# A minibinder against a Dictyobacter UDP-N-acetylglucosamine kinase

The binder covers a patch of Dictyobacter UDP-N-acetylglucosamine kinase made of a helix, the strands beside it and nearby loops, with hydrophobic side chains in the middle and polar ones around the rim. All structures and binding outcomes here are computed, not measured, and may be mistaken.

Target: MAINIFLLGRPGSGKSTAAHYIQWLIKKHNWAATHINDYHFLLAQFKADIHQHKFKPTGCGGFDVLDFSVLDLALHALEHEAETYITHPKTLLLLEFARNDYMQALQQFHPAFLRNAYFLFFEADLDTCINRVYKRAYHPTNQDDHFISEEMLRSYYQQENKAYLIYNMLSHYGISEDRIRIIHNTGTRRKFYEQIRQFVIALLTQHADKHKQPVISHAGSREYSTAYAKLPTSGQPYERQARAKDSDASQI

Starting binder: LSNLAQQALPLIAMLRAMLKQARADGDKAETKKTARILRFFKQYMRDYMGARGGVWIDPNPPQDD

Predicted starting complex, target first:
Amino acid sequence: MAINIFLLGRPGSGKSTAAHYIQWLIKKHNWAATHINDYHFLLAQFKADIHQHKFKPTGCGGFDVLDFSVLDLALHALEHEAETYITHPKTLLLLEFARNDYMQALQQFHPAFLRNAYFLFFEADLDTCINRVYKRAYHPTNQDDHFISEEMLRSYYQQENKAYLIYNMLSHYGISEDRIRIIHNTGTRRKFYEQIRQFVIALLTQHADKHKQPVISHAGSREYSTAYAKLPTSGQPYERQARAKDSDASQI
Amino acid sequence: LSNLAQQALPLIAMLRAMLKQARADGDKAETKKTARILRFFKQYMRDYMGARGGVWIDPNPPQDD
Repeated sequence: MAINIFLLGRPGSGKSTAAHYIQWLIKKHNWAATHINDYHFLLAQFKADIHQHKFKPTGCGGFDVLDFSVLDLALHALEHEAETYITHPKTLLLLEFARNDYMQALQQFHPAFLRNAYFLFFEADLDTCINRVYKRAYHPTNQDDHFISEEMLRSYYQQENKAYLIYNMLSHYGISEDRIRIIHNTGTRRKFYEQIRQFVIALLTQHADKHKQPVISHAGSREYSTAYAKLPTSGQPYERQARAKDSDASQI
Repeated sequence: LSNLAQQALPLIAMLRAMLKQARADGDKAETKKTARILRFFKQYMRDYMGARGGVWIDPNPPQDD
């Protein structure tokens, strides 16, 4: 079964860099890793938006979101793509996206999909993130890396609601603290990579013991389950305004 | 301070109050859960400050006046 790892943080906070480094590291341990993000689902929606009701093109070959419901649709598509890897042994599935409200964003996924996942939250200041985004746009090696204007990047990502999300994950969803990492991208490149390496080593160590467990059952579902067997089903991490995310297109 | 650090400080204050109340209520399960979450955010703040303060050490201790 593939191991789902969410890579969460502002555009330019180091998510893709970490994903590439993880892929390089894990190959040395005879594991596979696949990196998927929500950008190509947004791009497909942008290309279908011929009347420009949902997106506004930018001068850098990207686009700004006008109708924020497209963001949720992209996350639904991301989960659906991730499900094609469910049977892959010794495989990391790296799920990259950026939102200003991760509580609302993670509500787009089925609870069972989140229950056994790992979460890396990338922390870098907004100005650093903006600089990195526009270096990528200036040297466009991949269209996936740029889709919004600087104005939208600043206004949308000025505030991120990560701390309250993490509180809810620990208090209401029963997610173990060993599945949550905050990656500080505020110092040297070496310090950044060391944090990623420490996470990969810890993950491999945790799953080495489970690799020895017998898991032969087609009918009986006799599997070894750890940590999240008692995931709480109560407690709303976000207000029950499920329609608000579809009707509030001005957010971004 | 980063957004997460700015949000973590009031969360730490809230968690301290919740822990005090859980102990006063004799709620052992809530006490254990609240203490665990408080440790997580305190450790985050230590790591956050360490990542930014690890380059400068004042060799002269503060003067008490």

The 65-residue binder lays two helices across this patch. Each variant is compared with the parent sequence, the best design up to that point.

## The start of helix 1

The first swap is L4F. The binder's L4 rests against target K162, A163 and I182. The variant comes out ahead in the prediction and becomes the parent sequence. F4 keeps those neighbors and adds target I166, probably filling a hydrophobic hollow more fully. Binder D47 also gains contact with target H184.

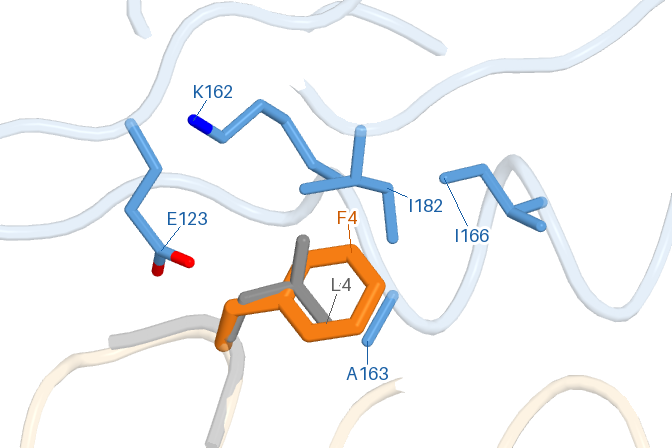
L4F beside target K162, A163, I166 and I182, with the old side chain gray, the new one orange and target residues blue. Here and below, any dashes link polar atoms that lie close in one sampled model; the text follows the consensus of the predictions, so the two can differ.

Next, F4M replaces that ring, while D65E changes a tail residue with no lasting target contact. Predicted binding is improved, and both swaps are kept. M4 touches the same residues as F4, and E65 remains free. Flexible methionine may fit the hollow more comfortably, though the pair is not separated.

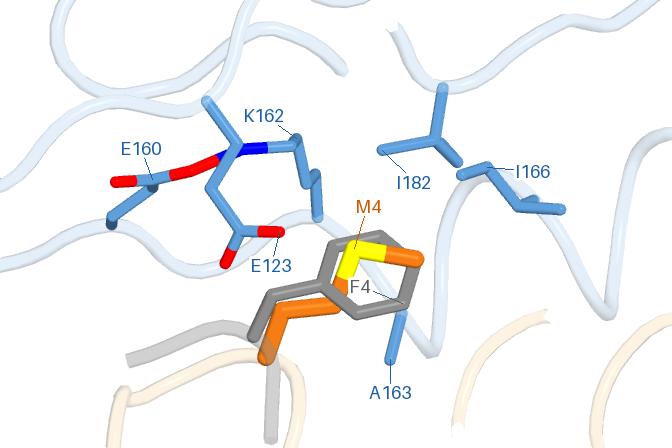
F4M with target K162, A163, I166 and I182.

## Helix 2 and the middle of the patch

K33R and I37L come together. Binder K33 hydrogen-bonds to the backbone of target S171, and I37 lies against target Y167, L170 and S171. This variant is a much poorer predicted binder. R33 only grazes S171, and L37 retains just L170. Either loss could matter, and new contacts from binder F40 and A51 apparently do not compensate.

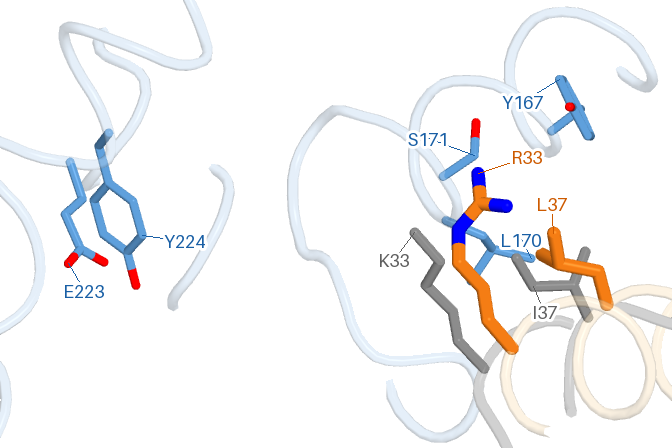
K33R and I37L near target Y167, L170 and S171.

F40H alters a ring that sits on target I166, L170, I180 and I182. The calculation strongly disfavors it. No reliable binding pose emerges, plausibly because polar histidine pays to shed water among side chains that offer no hydrogen bonds.

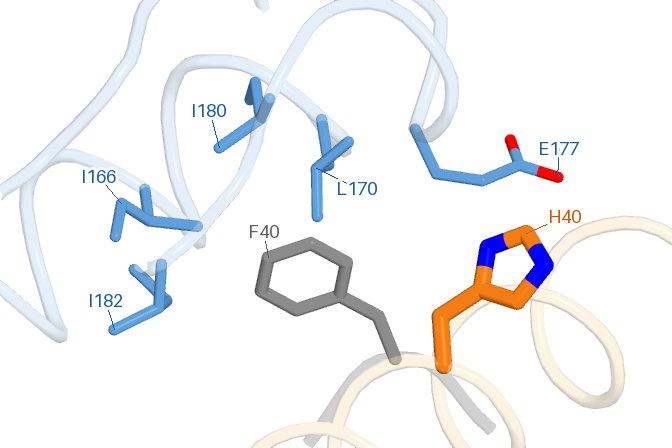
F40H laid onto the parent's pose, with target I166, L170, I180 and I182.

F41L and Y44R replace the neighboring aromatics. Binder F41 contacts target A163, I166 and Y167; Y44 covers target I182 and H184 and hydrogen-bonds to E123. The pair falls far behind in the prediction, and the binder cannot be placed with confidence. Arginine could in principle pair with E123, but losing both rings likely costs too much packing.

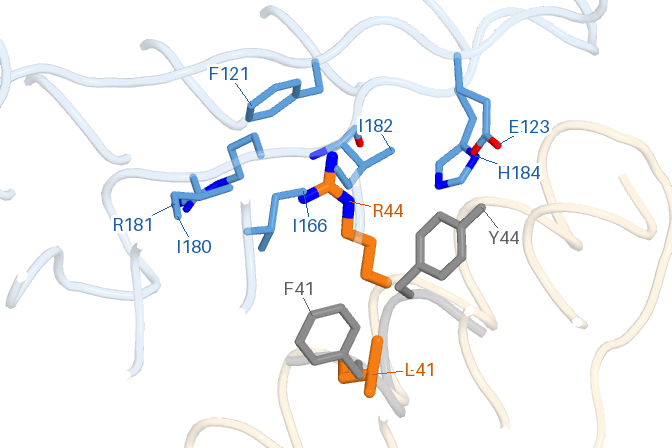
F41L and Y44R laid onto the parent's pose, near target E123, I166, I182 and H184.

## Across both helices

One variant combines M4E, A8H, L15V and F41Y. Binder M4 occupies its hollow, A8 brushes target A163, L15 leans on target Y167, and F41 touches both. Predicted binding is sharply reduced, with no dependable pose. Burying a charge at position 4 is a plausible cause, but any of the swaps could contribute.

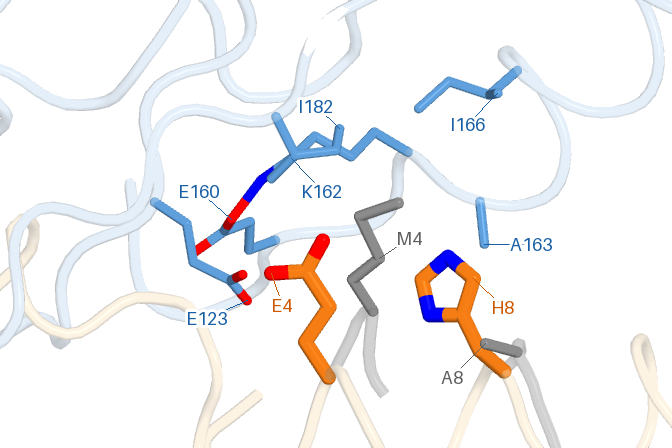
M4E and A8H laid onto the parent's pose, near target K162, A163, I166 and I182.

S2R and R36K change opposite edges of the interface. Binder S2 hydrogen-bonds to target E123, and R36 forms a salt bridge with target E177. The variant is predicted to bind far worse. It adopts a different pose, where R2 has no lasting partner and K36 pairs with target E81. The original polar contacts may help position the binder, and positive charge alone seems not to replace them.

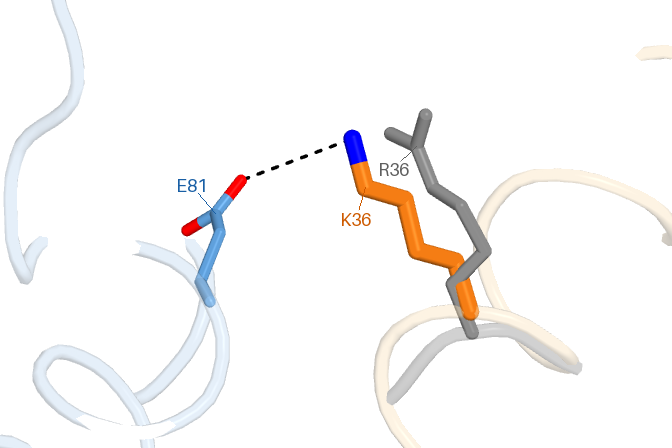
R36K with target E81, the old binder laid onto the new pose.

## Along helix 2

R36E and Y44L replace the binder's partner for target E177 and its ring over target E123, I182 and H184. The calculation disfavors them heavily and finds no convincing pose. E36 would face a like charge, and leucine lacks tyrosine's hydroxyl and broad face; either could be responsible.

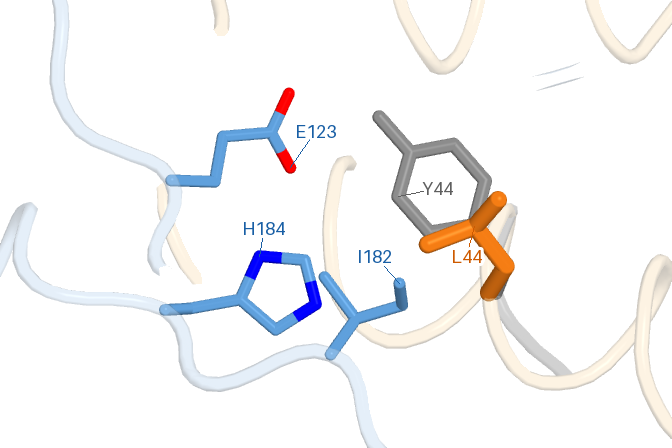
Y44L laid onto the parent's pose, with target E123, I182 and H184.

I37S shrinks the side chain that meets target Y167, L170 and S171. Predicted binding is greatly reduced. S37 hardly reaches Y167 and L170, and binder N3 loses contact with target Q159. Small, polar serine probably leaves this hydrophobic surface poorly covered.

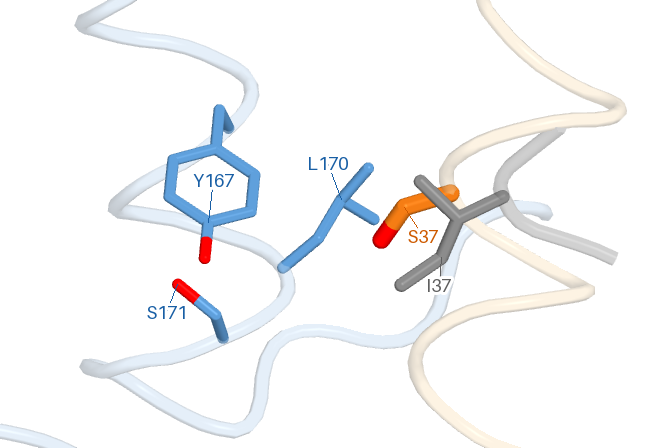
I37S with target Y167, L170 and S171.

## The rim and the target helix

N3Q, A8S, M18Q and A51T arrive together. Binder N3 lies against target Q159, while A8, M18 and A51 only skim target A163, Y167 and T186, respectively. The result is a better predicted binder, and all four swaps are carried forward. Q3 hydrogen-bonds to the backbone of target Q158 and E160, and T51 contacts target H184 and hydrogen-bonds to T186. S8 and Q18 stay marginal, and binder Q7 loses its backbone bond to A163. The new rim bonds may explain the gain, but no swap is isolated.

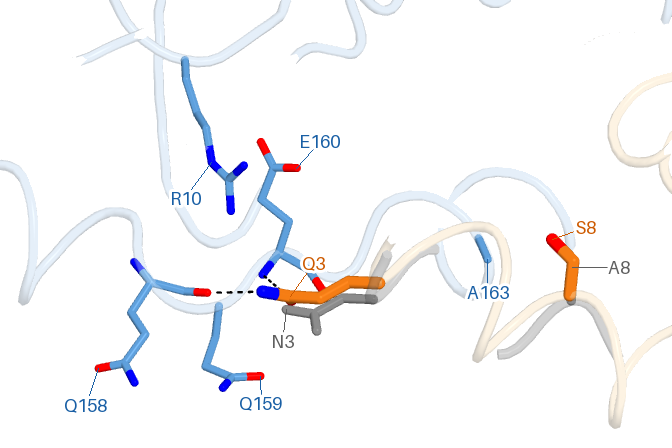
N3Q and A8S near target Q158, Q159, E160 and A163.

I37L now appears alone, where isoleucine touches target L170 and S171. It comes out far behind in the prediction. L37 contacts target Y167 and L170, and the pose shifts. Since leucine is equally large and similarly hydrophobic, isoleucine's branch near the backbone likely gives the better fit.

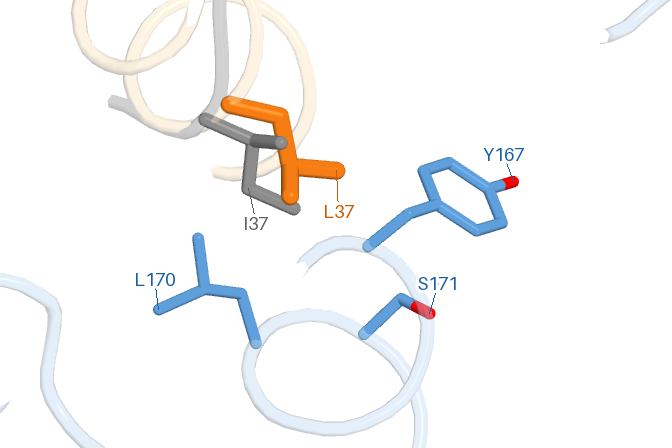
I37L with target Y167, L170 and S171.

Q3N and T51Q revisit the rim, where binder Q3 bonds to the target's Q158 and E160 backbone and T51 to target T186. Predicted binding is essentially unchanged, so the parent sequence stays. N3 hydrogen-bonds to target R10 and the E160 backbone, while Q51 keeps threonine's contacts. These positions seem to accept alternative polar side chains.

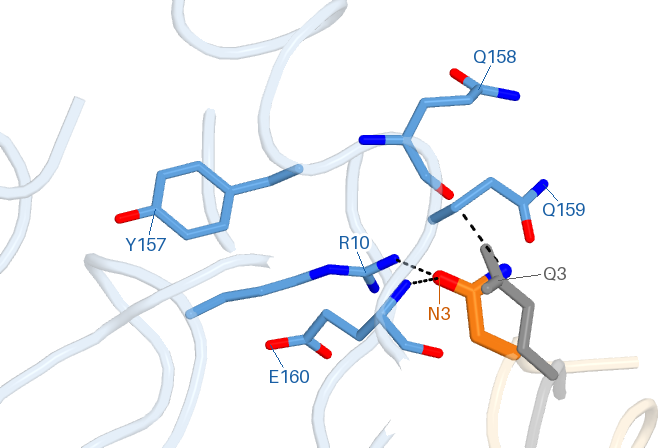
Q3N with target R10, Q158, Q159 and E160.

L11I is paired with I37L. Binder L11 rests on target A163 and Y167, and I37 on L170 and S171. The variant is predicted to bind worse. I11 adds target Y164 and L37 adds Y167, so contacts do not explain the decline. I37L is the likelier cause, given its result alone.

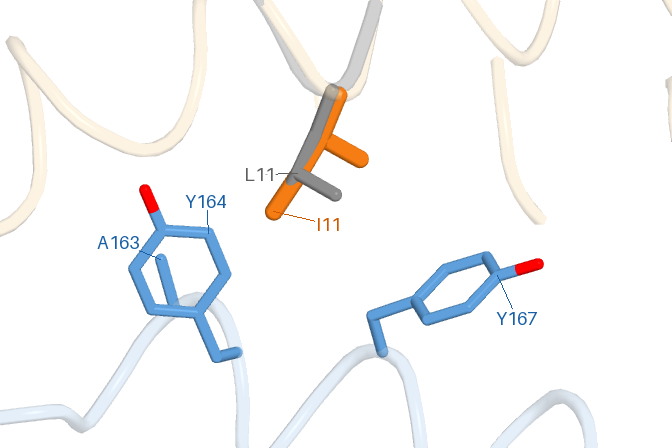
L11I with target A163, Y164 and Y167.

## The strand side of the patch

D47E lengthens a binder side chain that touches target H184. The prediction is about level, and the swap is not kept. E47 adds a hydrogen bond to H184, but a bond at the rim may merely replace one to water.

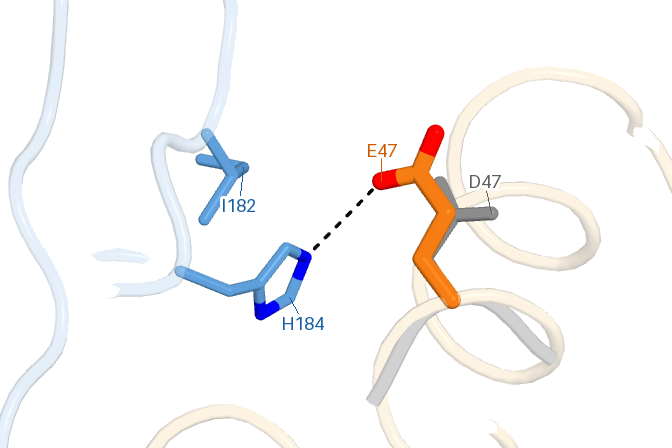
D47E with target I182 and H184.

M4L restores the starting residue where methionine contacts target K162, A163 and I182. It is a far poorer predicted binder. L4 keeps those neighbors and adds target E123, but the pose shifts and binder T51 loses its bond to target T186, even as Q7 and F40 gain contacts. Leucine may be too short and forked to reach in as methionine or phenylalanine can.

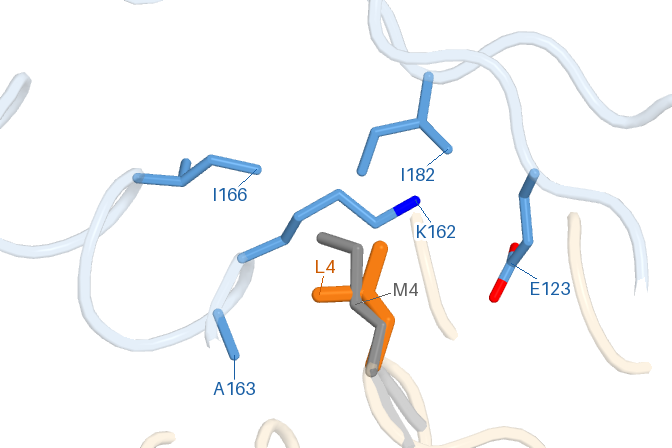
M4L with target E123, K162, A163 and I182.

## Outside the contact surface

R46V and G54E change binder residues in helix 2 and the following loop, neither in regular contact with the target. The calculation favors this variant, which becomes the parent sequence. The new residues make no lasting contact either, so the interface does not explain the gain. An effect on the binder's own conformation or charge is possible.

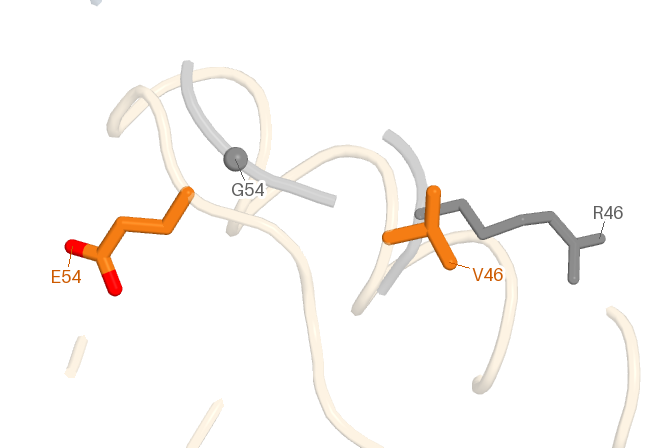
R46V and G54E, with no target residue close enough to draw.

P61A changes a tail residue that also stays clear of the target. Predicted binding holds about steady, and the swap is dropped. A61 finds no partner. Binder T51 loses its bond to target T186, suggesting that bond is not essential.

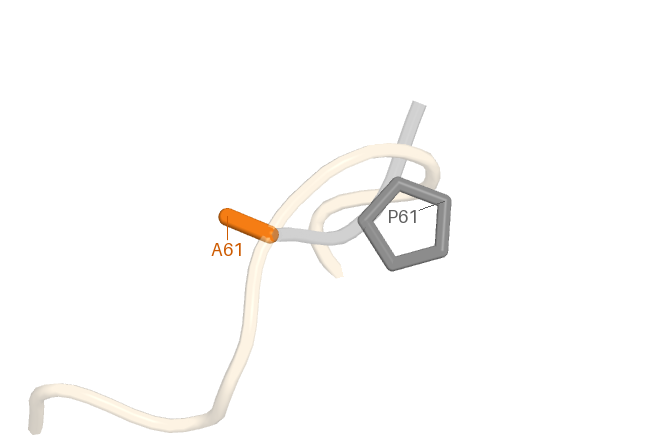
P61A, with no target residue close enough to draw.

## What this surface asks of a binder

The best design carries N3Q, L4M, A8S, M18Q, R46V, A51T, G54E and D65E. It is predicted to bind far better than the start, with a confidently modelled interface.

Final binder: LSQMAQQSLPLIAMLRAQLKQARADGDKAETKKTARILRFFKQYMVDYMGTRGEVWIDPNPPQDE

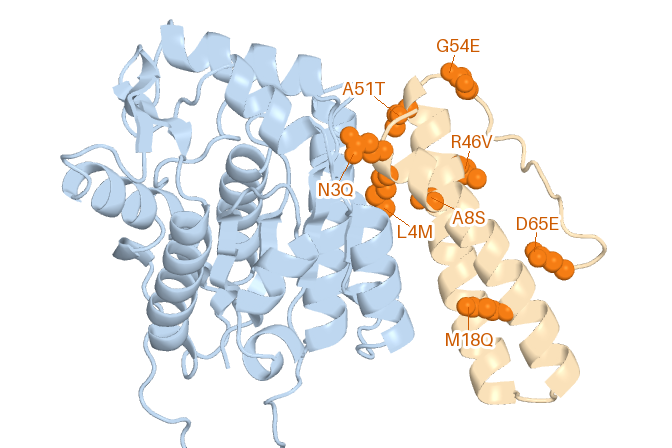
The final complex, target pale blue and binder pale orange, with side chains that differ from the start as orange spheres.

The predictions favor closely fitted hydrophobic side chains in the middle: methionine at binder position 4 against target K162, A163 and I182, isoleucine at 37 against L170 and S171, and phenylalanine at 40 over I166, L170 and I180. Binder L11, M14 and L15 cover target Y167. F41 and Y44 also look worth keeping, although they are changed only in combinations.

At the rim, the favored design pairs binder S2 and Y44 with target E123, R36 with E177, and Q3, Q7 and K33 with the target backbone. Positions 3, 47 and 51 appear to tolerate similar polar residues, and an extra hydrogen bond there need not help. The calculations argue against polar replacements in the hydrophobic middle, against leucine at 4 or 37, and, less certainly, against disturbing the salt bridge to target E177.